The target is a DUF55-domain-containing protein from Rhizophagus.

Target sequence: MKFWIGVVSNDHVKIGIKEGFAQFGHGKLSPIKRLGNGDIIIYYSPREEMNVKSLAIKGFTAIGVVEGKIPYNPPGPARVKVKYLKTKKYLHIHDVLDNLTFIKNKKRWGILFRRSLFEINKQDFMLILKNMVDEEIYKQFE

Starting nanobody, numbered sequentially along the chain: DVQLQASGGGSVQAGGSLRLSCVASQNISDFILMGWYRQVPGSQRERVALIAGDSADYAGSVEGRFTISRDNAKNSIYLQMNNLKPEDSAVYYCRALLDTSYWGQGTQVTVSS

Predicted structure:
């Protein structure tokens, strides 16, 4: 079981939740190939929309479990099926910045989120999860 | 209403093996994840193993000795417990996450030295 952060605008996160999928890098295949069935994805959203004038979010907006691959039919986007956890709130990055082990340089933390998809450890996953879900869900993983 | 039935507990000597089974009342592919937990009297339930898709996660105390698996055709998950130790003696419970958590009834595992 691997844990991933995917960087996606919040409007696209909402579409993925509604329809039960994930895609990254504007539908590229290479991020999807790295995901295993049963891996966990955490979305980080820099903003509400890709438009730089849209509302800044700078936070974690969803958590889901990869269920399986969707057949890739180019020129359409590459996608995976995802079952999303029920979350109670978004988690602003500054609320956990000092406690996330994958953030080595706290002055330049934003550079890490220029990647579309990257792996994190279980400790960082558990910290994010605890702040985003009800205790009943959190205790499944504890 | 989701129902889970755990079975396969029993008594064995240390170093022995047991296989637990948990049968769900619905397709296990509908659950977000499933797992096994155990409880010793007077203690809280502790996580033993989780399964989602083809991925598993284990408590450090059982890693390398226990294996969780699933069979969607039988609506079941399993816990293969090898090289059992007296400290593995507990009531074992299966759990499934959907909209909330659902618990099965416990099955007793007793390991004698």
């Amino acid at each position: 079981m691997k844990f991933w952060i995917g960087v996606v605008s919040n409007d696209h996160v909402k579409i993925g939740i509604k329809e039960g999928f994930a895609q990254f890098g504007h539908g590229k295949l290479s991020p999807i190939k790295r995901l295993g069935n049963g891996d966990i994805i955490i979305y980080y959203s820099p903003r509400e929309e890709m438009n730089v004038k849209s509302l800044a979010i700078k936070g974690f907006t969803a958590i889901g479990v990869v269920e399986g691959k969707i057949p890739y039919n180019p020129p359409g986007p590459a996608r995976v099926k995802v079952k999303y956890l029920k979350t109670k709130k978004y988690l602003h990055i500054h609320d956990v910045l000092d406690n996330l082990t994958f953030i080595k340089n706290k002055k330049r933390w934003g550079i890490l989120f220029r990647r579309s998809l990257f792996e994190i450890n279980k400790q960082d996953f558990m910290l994010i999860l605890k702040n985003m879900v009800d205790e009943e869900i959190y205790k499944q993983f504890e | 209403d989701v129902q889970l039935q755990a079975s396969g507990g029993g008594s064995v000597q240390a170093g022995g093996s047991l296989r637990l089974s948990c049968v769900a009342s619905q397709n296990i592919s509908d659950f977000i994840l499933m797992g096994w937990y155990r409880q010793v009297p007077g203690s809280q339930r502790e996580r033993v193993a989780l399964i989602a898709g083809d991925s598993a996660d284990y408590a450090g105390s059982v890693e390398g000795r226990f294996t969780i698996s699933r069979d969607n055709a039988k609506n079941s998950i399993y816990l293969q417990m090898n090289n059992l130790k007296p400290e593995d003696s507990a009531v074992y419970y299966c759990r499934a996450l959907l909209d909330t958590s659902y618990w099965g009834q416990g099955t007793q595992v007793t390991v004698s030295s």

All structures and outcomes here are computed predictions, so experiments might tell a different story.

Trial 1 makes two changes to the starting design, our initial reference: S29→E in CDR1 and L97→V in CDR3. The variant is predicted to bind far worse. In the reference, S29 makes a backbone hydrogen bond to the target's K83, while L97 rests against the target's I137 and Q140. Glutamate keeps the same backbone, but valine has less reach than leucine and may fall short of its partners. The variant has no reliable binding pose, so this remains a guess.

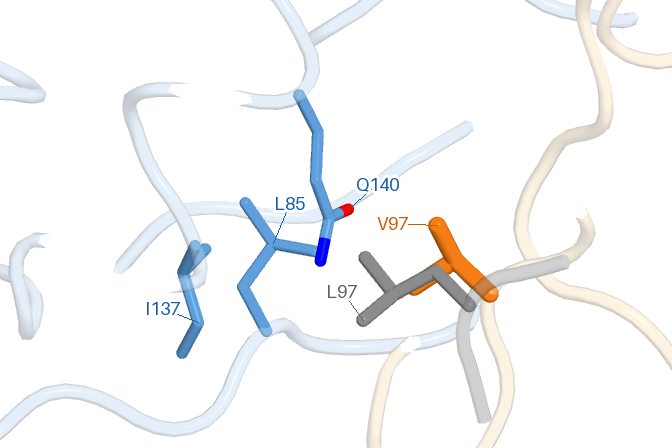
L97→V beside the target's L85, I137 and Q140, with the old side chain in gray, the new one in orange and target residues in blue. The close-ups each come from a single predicted structure, whose polar contacts are dashed; only those that persist from model to model count as bonds in the text.

Trial 2 pairs L97→V with L50→F in CDR2, and the calculation strongly disfavors it. The binder's L50 lies against the target's Q140 and F141, but with no dependable pose we cannot see what a ring does there. Both variants so far share V97, which casts suspicion on it without isolating it.

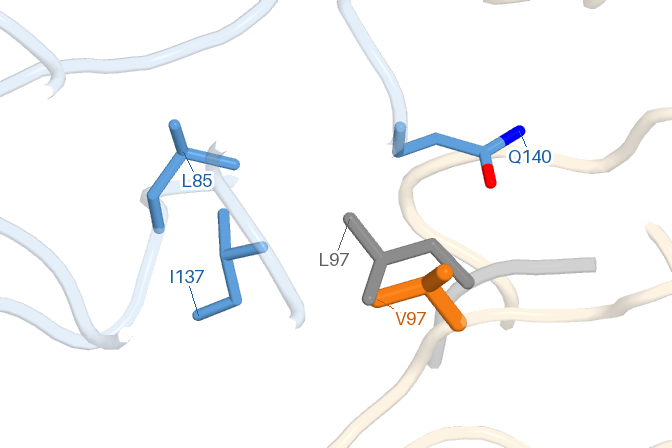
L97→V with the target's L85, I137 and Q140.

Trial 3 changes A52→S and S55→L, both in CDR2. Predicted binding is much worse, and the complex is poorly defined. In the reference, both residues touch the target's G38, and S55 also meets its M1 and hydrogen-bonds to the backbone of its N37. Leucine has no hydroxyl to make that bond, while serine at 52 puts a polar group where a methyl sat. Either could be costly.

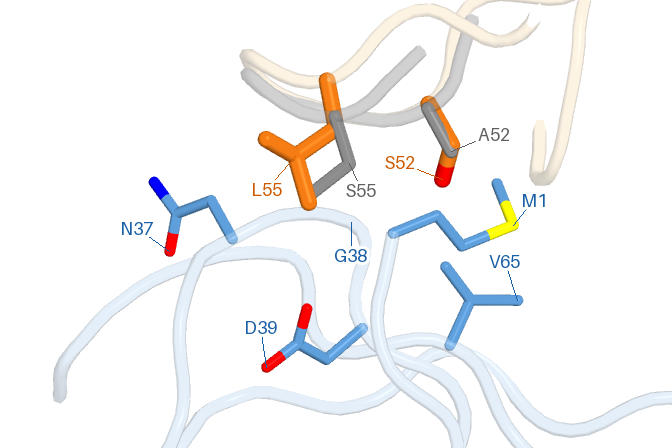
S55→L and A52→S near the target's M1, N37, G38, D39 and V65.

Trial 4 tries G53→T and S55→K in the same loop. This pair is also predicted to bind far worse. The binder's G53 only grazes the target's N37 and G38, so it has little direct contact to lose. Lysine at 55 replaces a short hydrogen-bonding side chain with a long, charged one that may not fit so close to the target's backbone, though no trustworthy pose emerges to check this.

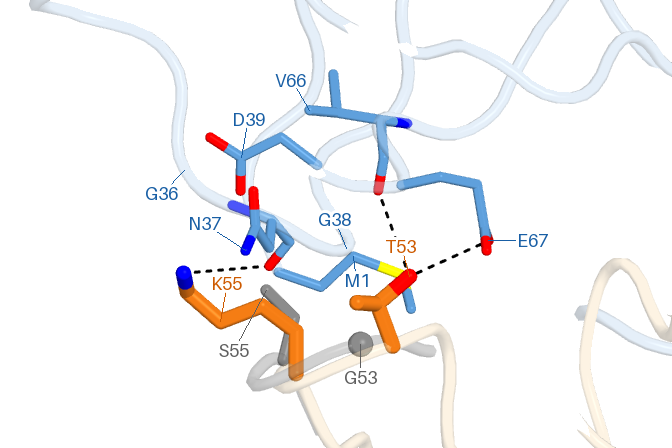
S55→K and G53→T among the target's M1, G36, N37, G38, D39, V66 and E67.

In trial 5, A56→L in CDR2 comes with L97→I in CDR3, and the calculation disfavors the result by a wide margin. The binder's A56 merely brushes the target's M1. Isoleucine at 97 matches leucine in size but, like valine, branches next to the backbone. The fit against the target's I137 and Q140 may therefore depend on shape, although the variant's placement is too uncertain to tell.

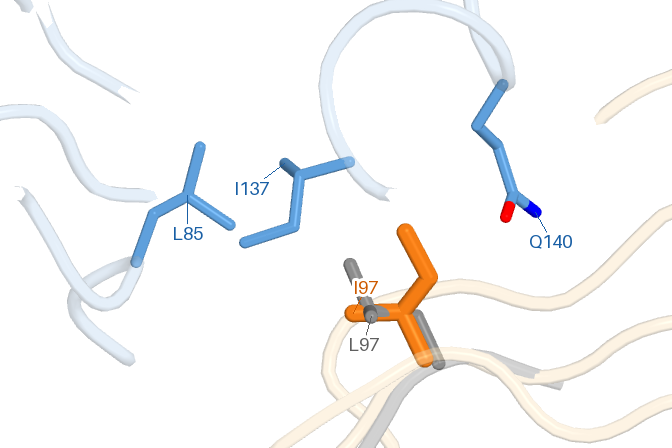
L97→I next to the target's L85, I137 and Q140.

Trial 6 combines A52→I in CDR2 with T100→D in CDR3. The prediction is for much poorer binding, again without a settled pose. Isoleucine adds bulk where alanine sits against the target's G38. Meanwhile, the binder's T100 hydrogen-bonds to the target's E136, and aspartate would swap that donor for a negative charge likely to repel the glutamate.

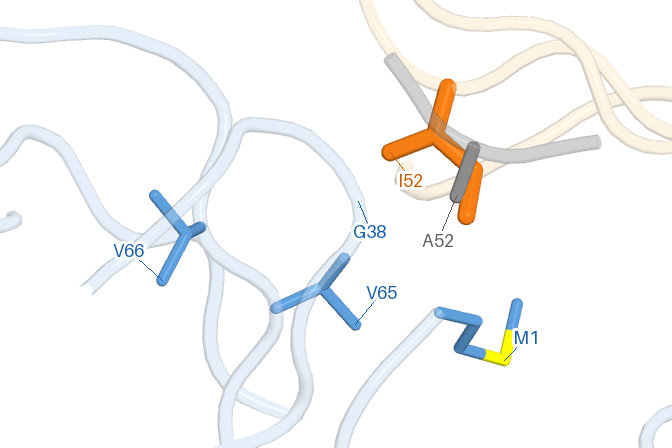
A52→I near the target's M1, G38, V65 and V66.

Trial 7 introduces L50→S and D54→A in CDR2, and is heavily disfavored by the calculation. Serine gives up most of the nonpolar surface that L50 presents to the target's Q140 and F141. Alanine could keep the backbone hydrogen bond between D54 and the target's N37, but offers less side chain to lean on it. Lost packing is a plausible cause, though the model cannot place this variant with confidence.

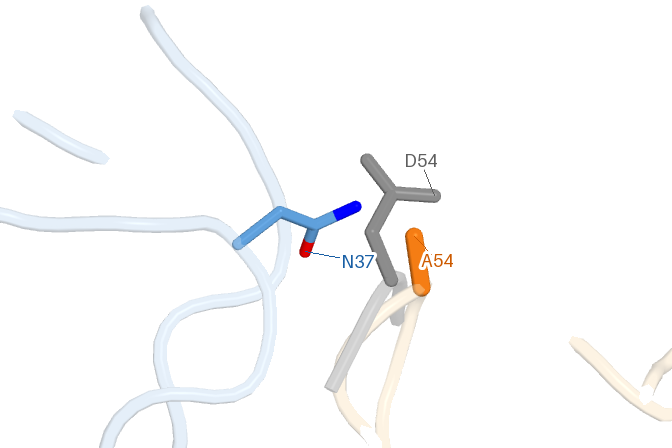
D54→A beside the target's N37.

Trial 8 brings G53→L and S55→H to CDR2. The variant is predicted to bind far worse and finds no convincing pose. Both changes put large side chains where small residues face the target's N37 and G38, so crowding is possible. As with leucine and lysine, histidine at 55 also removes the hydroxyl that sits near the target's backbone.

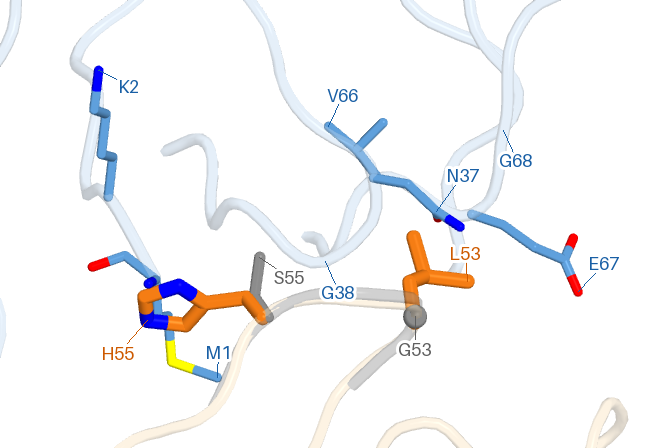
S55→H and G53→L, overlaid on the reference pose, with the target's M1, K2, N37, G38, V66, E67 and G68.

Trial 9 changes D57→L in CDR2 and D99→E in CDR3. This design is predicted to bind better and becomes the reference, carrying both changes forward. D57 touched the target's M1 and formed a salt bridge with its K122. Leucine gives up the bridge, keeps M1 and reaches the target's F141. A nonpolar side chain suits methionine and phenylalanine, and an exposed salt bridge is often worth little in water.

Position 99 has no lasting target contact before or after, which makes L57 the likelier cause, though it is not tested alone. Elsewhere, a hydrogen bond to the backbone of the target's Q140 passes from the binder's Y37 to its R47, and the binder's I32 and L97 lose touch with the target's L85 and I137, respectively.

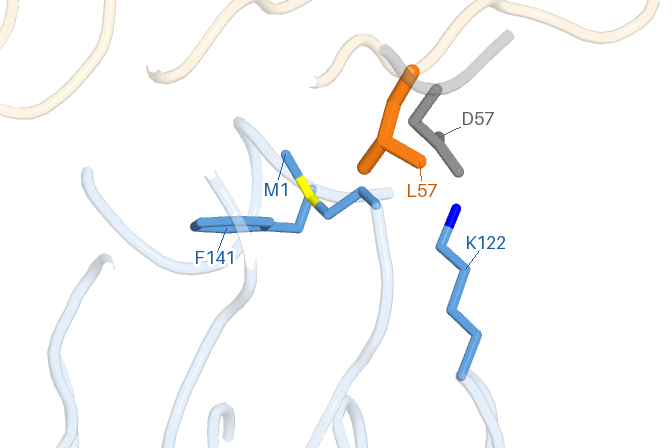
D57→L with the target's M1, K122 and F141.

Trial 10 makes G53→V in CDR2 and R95→G in CDR3. The calculation favors it, so both changes enter the new reference. Where glycine hardly reached the target, valine packs against its N37, G38 and E67, apparently filling unused space. Threonine and leucine at 53 appeared only alongside changes to S55, which may explain their different fate.

Glycine at 95 gives up the arginine's hydrogen bond to the backbone of the target's E136 and its contact with Q140. The pair comes out ahead anyway, but that does not show whether removing the arginine helps. Among other shifts, the binder's Y37 regains its bond to the target's Q140 backbone, and the binder's I32 now meets the target's E67.

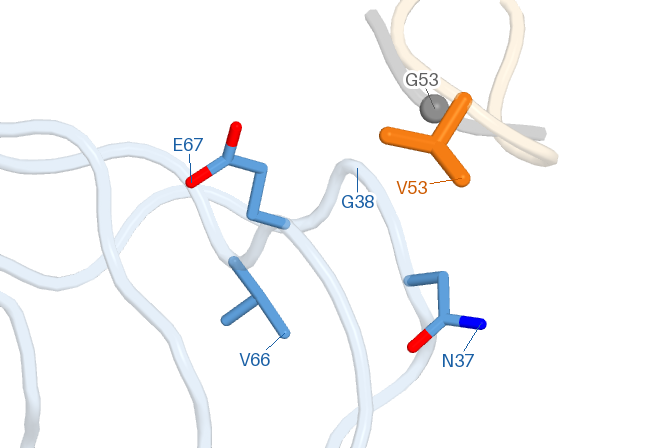
G53→V against the target's N37, G38, V66 and E67.

Trial 11 tests L98→Y and S101→R in CDR3, and predicted binding gets worse. In the current reference, L98 touches the target's L85 and makes a backbone hydrogen bond to its Q140, whereas tyrosine holds no consistent contact. Arginine at 101 lies against the target's E136 and Q140, but loses the serine's hydrogen bond to Q140 and forms no salt bridge with the glutamate. The larger side chains seem to displace useful interactions.

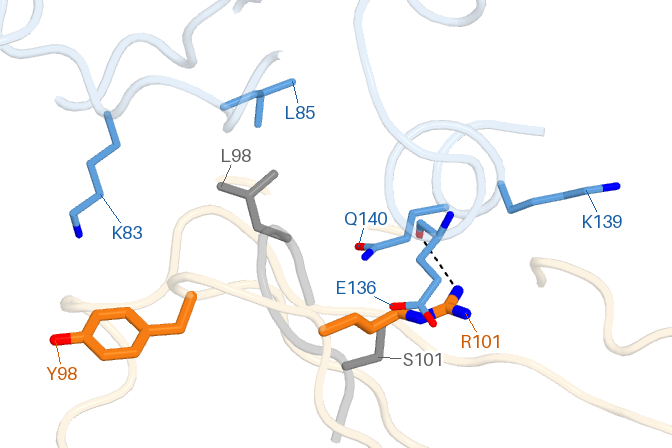
S101→R and L98→Y near the target's K83, L85, E136, K139 and Q140.

With S55→D in CDR2 and L97→P in CDR3, trial 12 is predicted to bind far worse. The reference's S55 hydrogen-bonds to the target's N37 backbone and to its D39, so aspartate would bring two negative charges together. Proline at 97 constrains the loop and removes the leucine that rests on the target's Q140. Both explanations are tentative, since no clear pose is found.

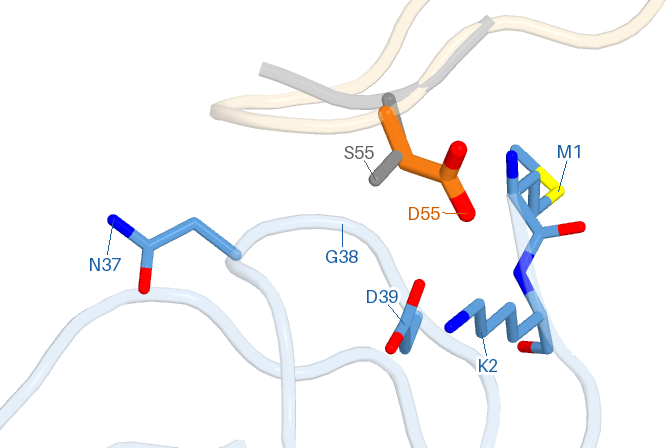
S55→D, overlaid on the reference pose, with the target's M1, K2, N37, G38 and D39.

Trial 13 changes D54→S and L57→Y in CDR2. The calculation disfavors the pair. D54 both packs against and hydrogen-bonds to the target's N37, which serine only just reaches. Tyrosine at 57 meets the same target residues as leucine now does, M1, F3 and K122, so its ring adds no new partner. The weakened hold on N37 is the more visible loss, though the binder's R47 also lets go of the target's E142.

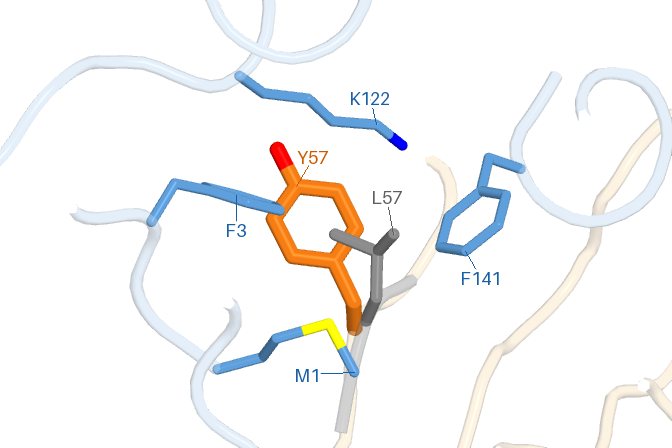
L57→Y beside the target's M1, F3, K122 and F141.

Trial 14 puts A52→L in CDR2 together with S101→T in CDR3, and is predicted to bind worse. Leucine trades the alanine's contact with the target's G38 for its M1, V65 and F141. Threonine keeps the hydrogen bond to the target's Q140 and adds bonding to E136. These contacts look attractive and do not account for the outcome. A subtle shift in fit is possible, as the binder's R47 loses its bond to the backbone of the target's F141.

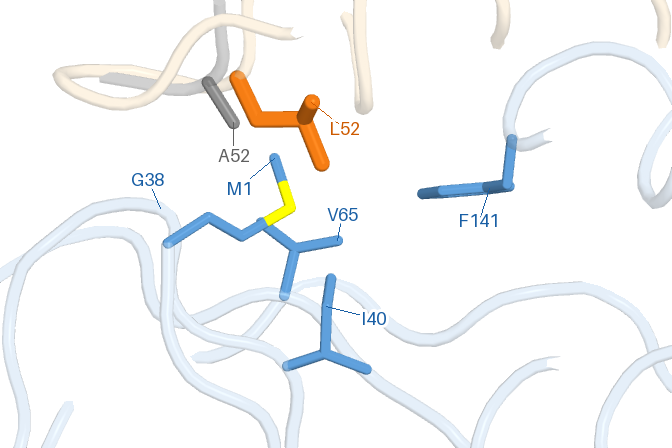
A52→L among the target's M1, G38, I40, V65 and F141.

Trial 15 tries L50→P and L57→I in CDR2. The variant is strongly disfavored by the calculation. Proline at 50 loses the leucine's contact with the target's F141 and only skims Q140, and the binder's R47 comes away from F141 as well. Isoleucine at 57 keeps the target's M1 and F3 but misses K122. Losing the packing around F141 probably matters most, and proline may also distort the binder's strand.

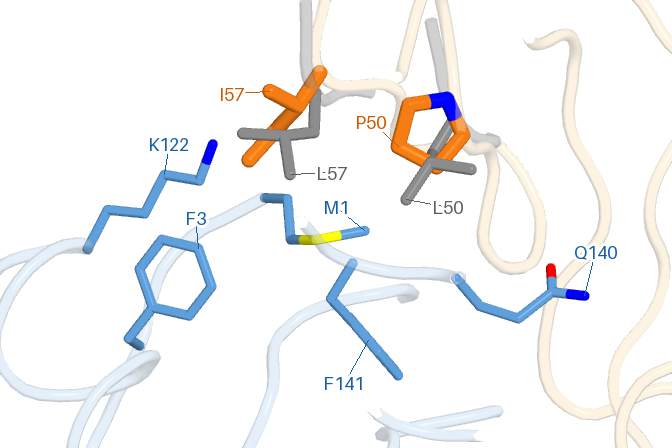
L57→I and L50→P with the target's M1, F3, K122, Q140 and F141.

Trial 16 combines L33→I in CDR1 with L50→F in CDR2. It is predicted to bind better, and both changes are kept. Each leucine touched the target's F141. Isoleucine at 33 now also meets the target's Q140, and phenylalanine at 50 spans its F141 and M1, a good setting for an aromatic ring. The binder's Y37 adds a hydrogen bond to the target's Q140, while its R47 loses the one to the E142 backbone.

L50→F was also part of trial 2. Its presence in a favored design points further toward L97→V as the problem there, although the surrounding sequence has changed since.

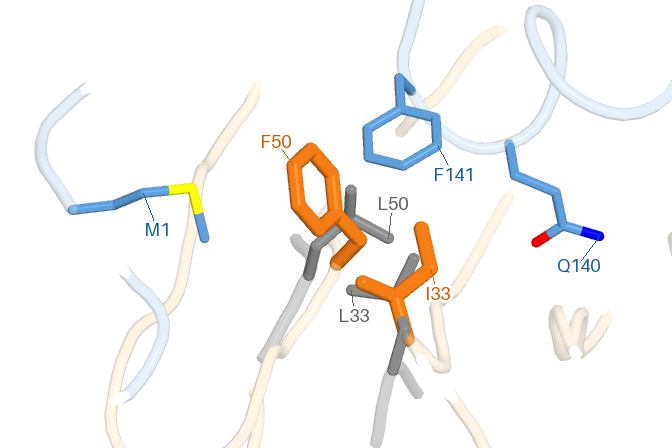
L50→F and L33→I facing the target's M1, Q140 and F141.

The design from trial 16 is the best overall. It carries L33→I, L50→F, G53→V, D57→L, R95→G and D99→E, has a confidently modelled interface, and is predicted to bind far better than the start.

Final sequence: DVQLQASGGGSVQAGGSLRLSCVASQNISDFIIMGWYRQVPGSQRERVAFIAVDSALYAGSVEGRFTISRDNAKNSIYLQMNNLKPEDSAVYYCGALLETSYWGQGTQVTVSS

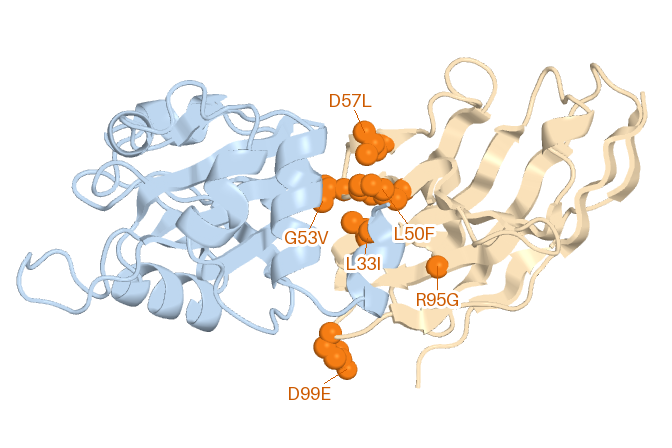
The whole final complex, with the target in pale blue, the binder in pale orange and side chains that differ from the start as orange spheres.

For this target, the predictions favor nonpolar packing around F141 and M1, edged with hydrogen bonds. On the binder, that means isoleucine at 33, phenylalanine at 50 and leucine at 97 around the target's F141, with leucine at 57 near its M1 and K122. The target's Q140 takes hydrogen bonds from the binder's Y37, S101 and the backbone of A96, so framework residues matter too, including R47 against the target's F141 and E142. In CDR1, I32 covers the target's V65, K83 and L85, while the S29 backbone bonds to K83.

Facing the target's N37 and G38, the favored CDR2 is compact: alanine at 52, valine for added packing at 53, aspartate to hydrogen-bond at 54 and serine at 55.

The calculations argue against replacing S55 or L97, since every such variant loses its pose. They also disfavor designs with a larger residue at 52, serine or proline at 50, aspartate near the target's D39 or E136, or bulky side chains at 98 and 101. Because every change came with a partner, these preferences are inferences, and they are firmest where several trials agree.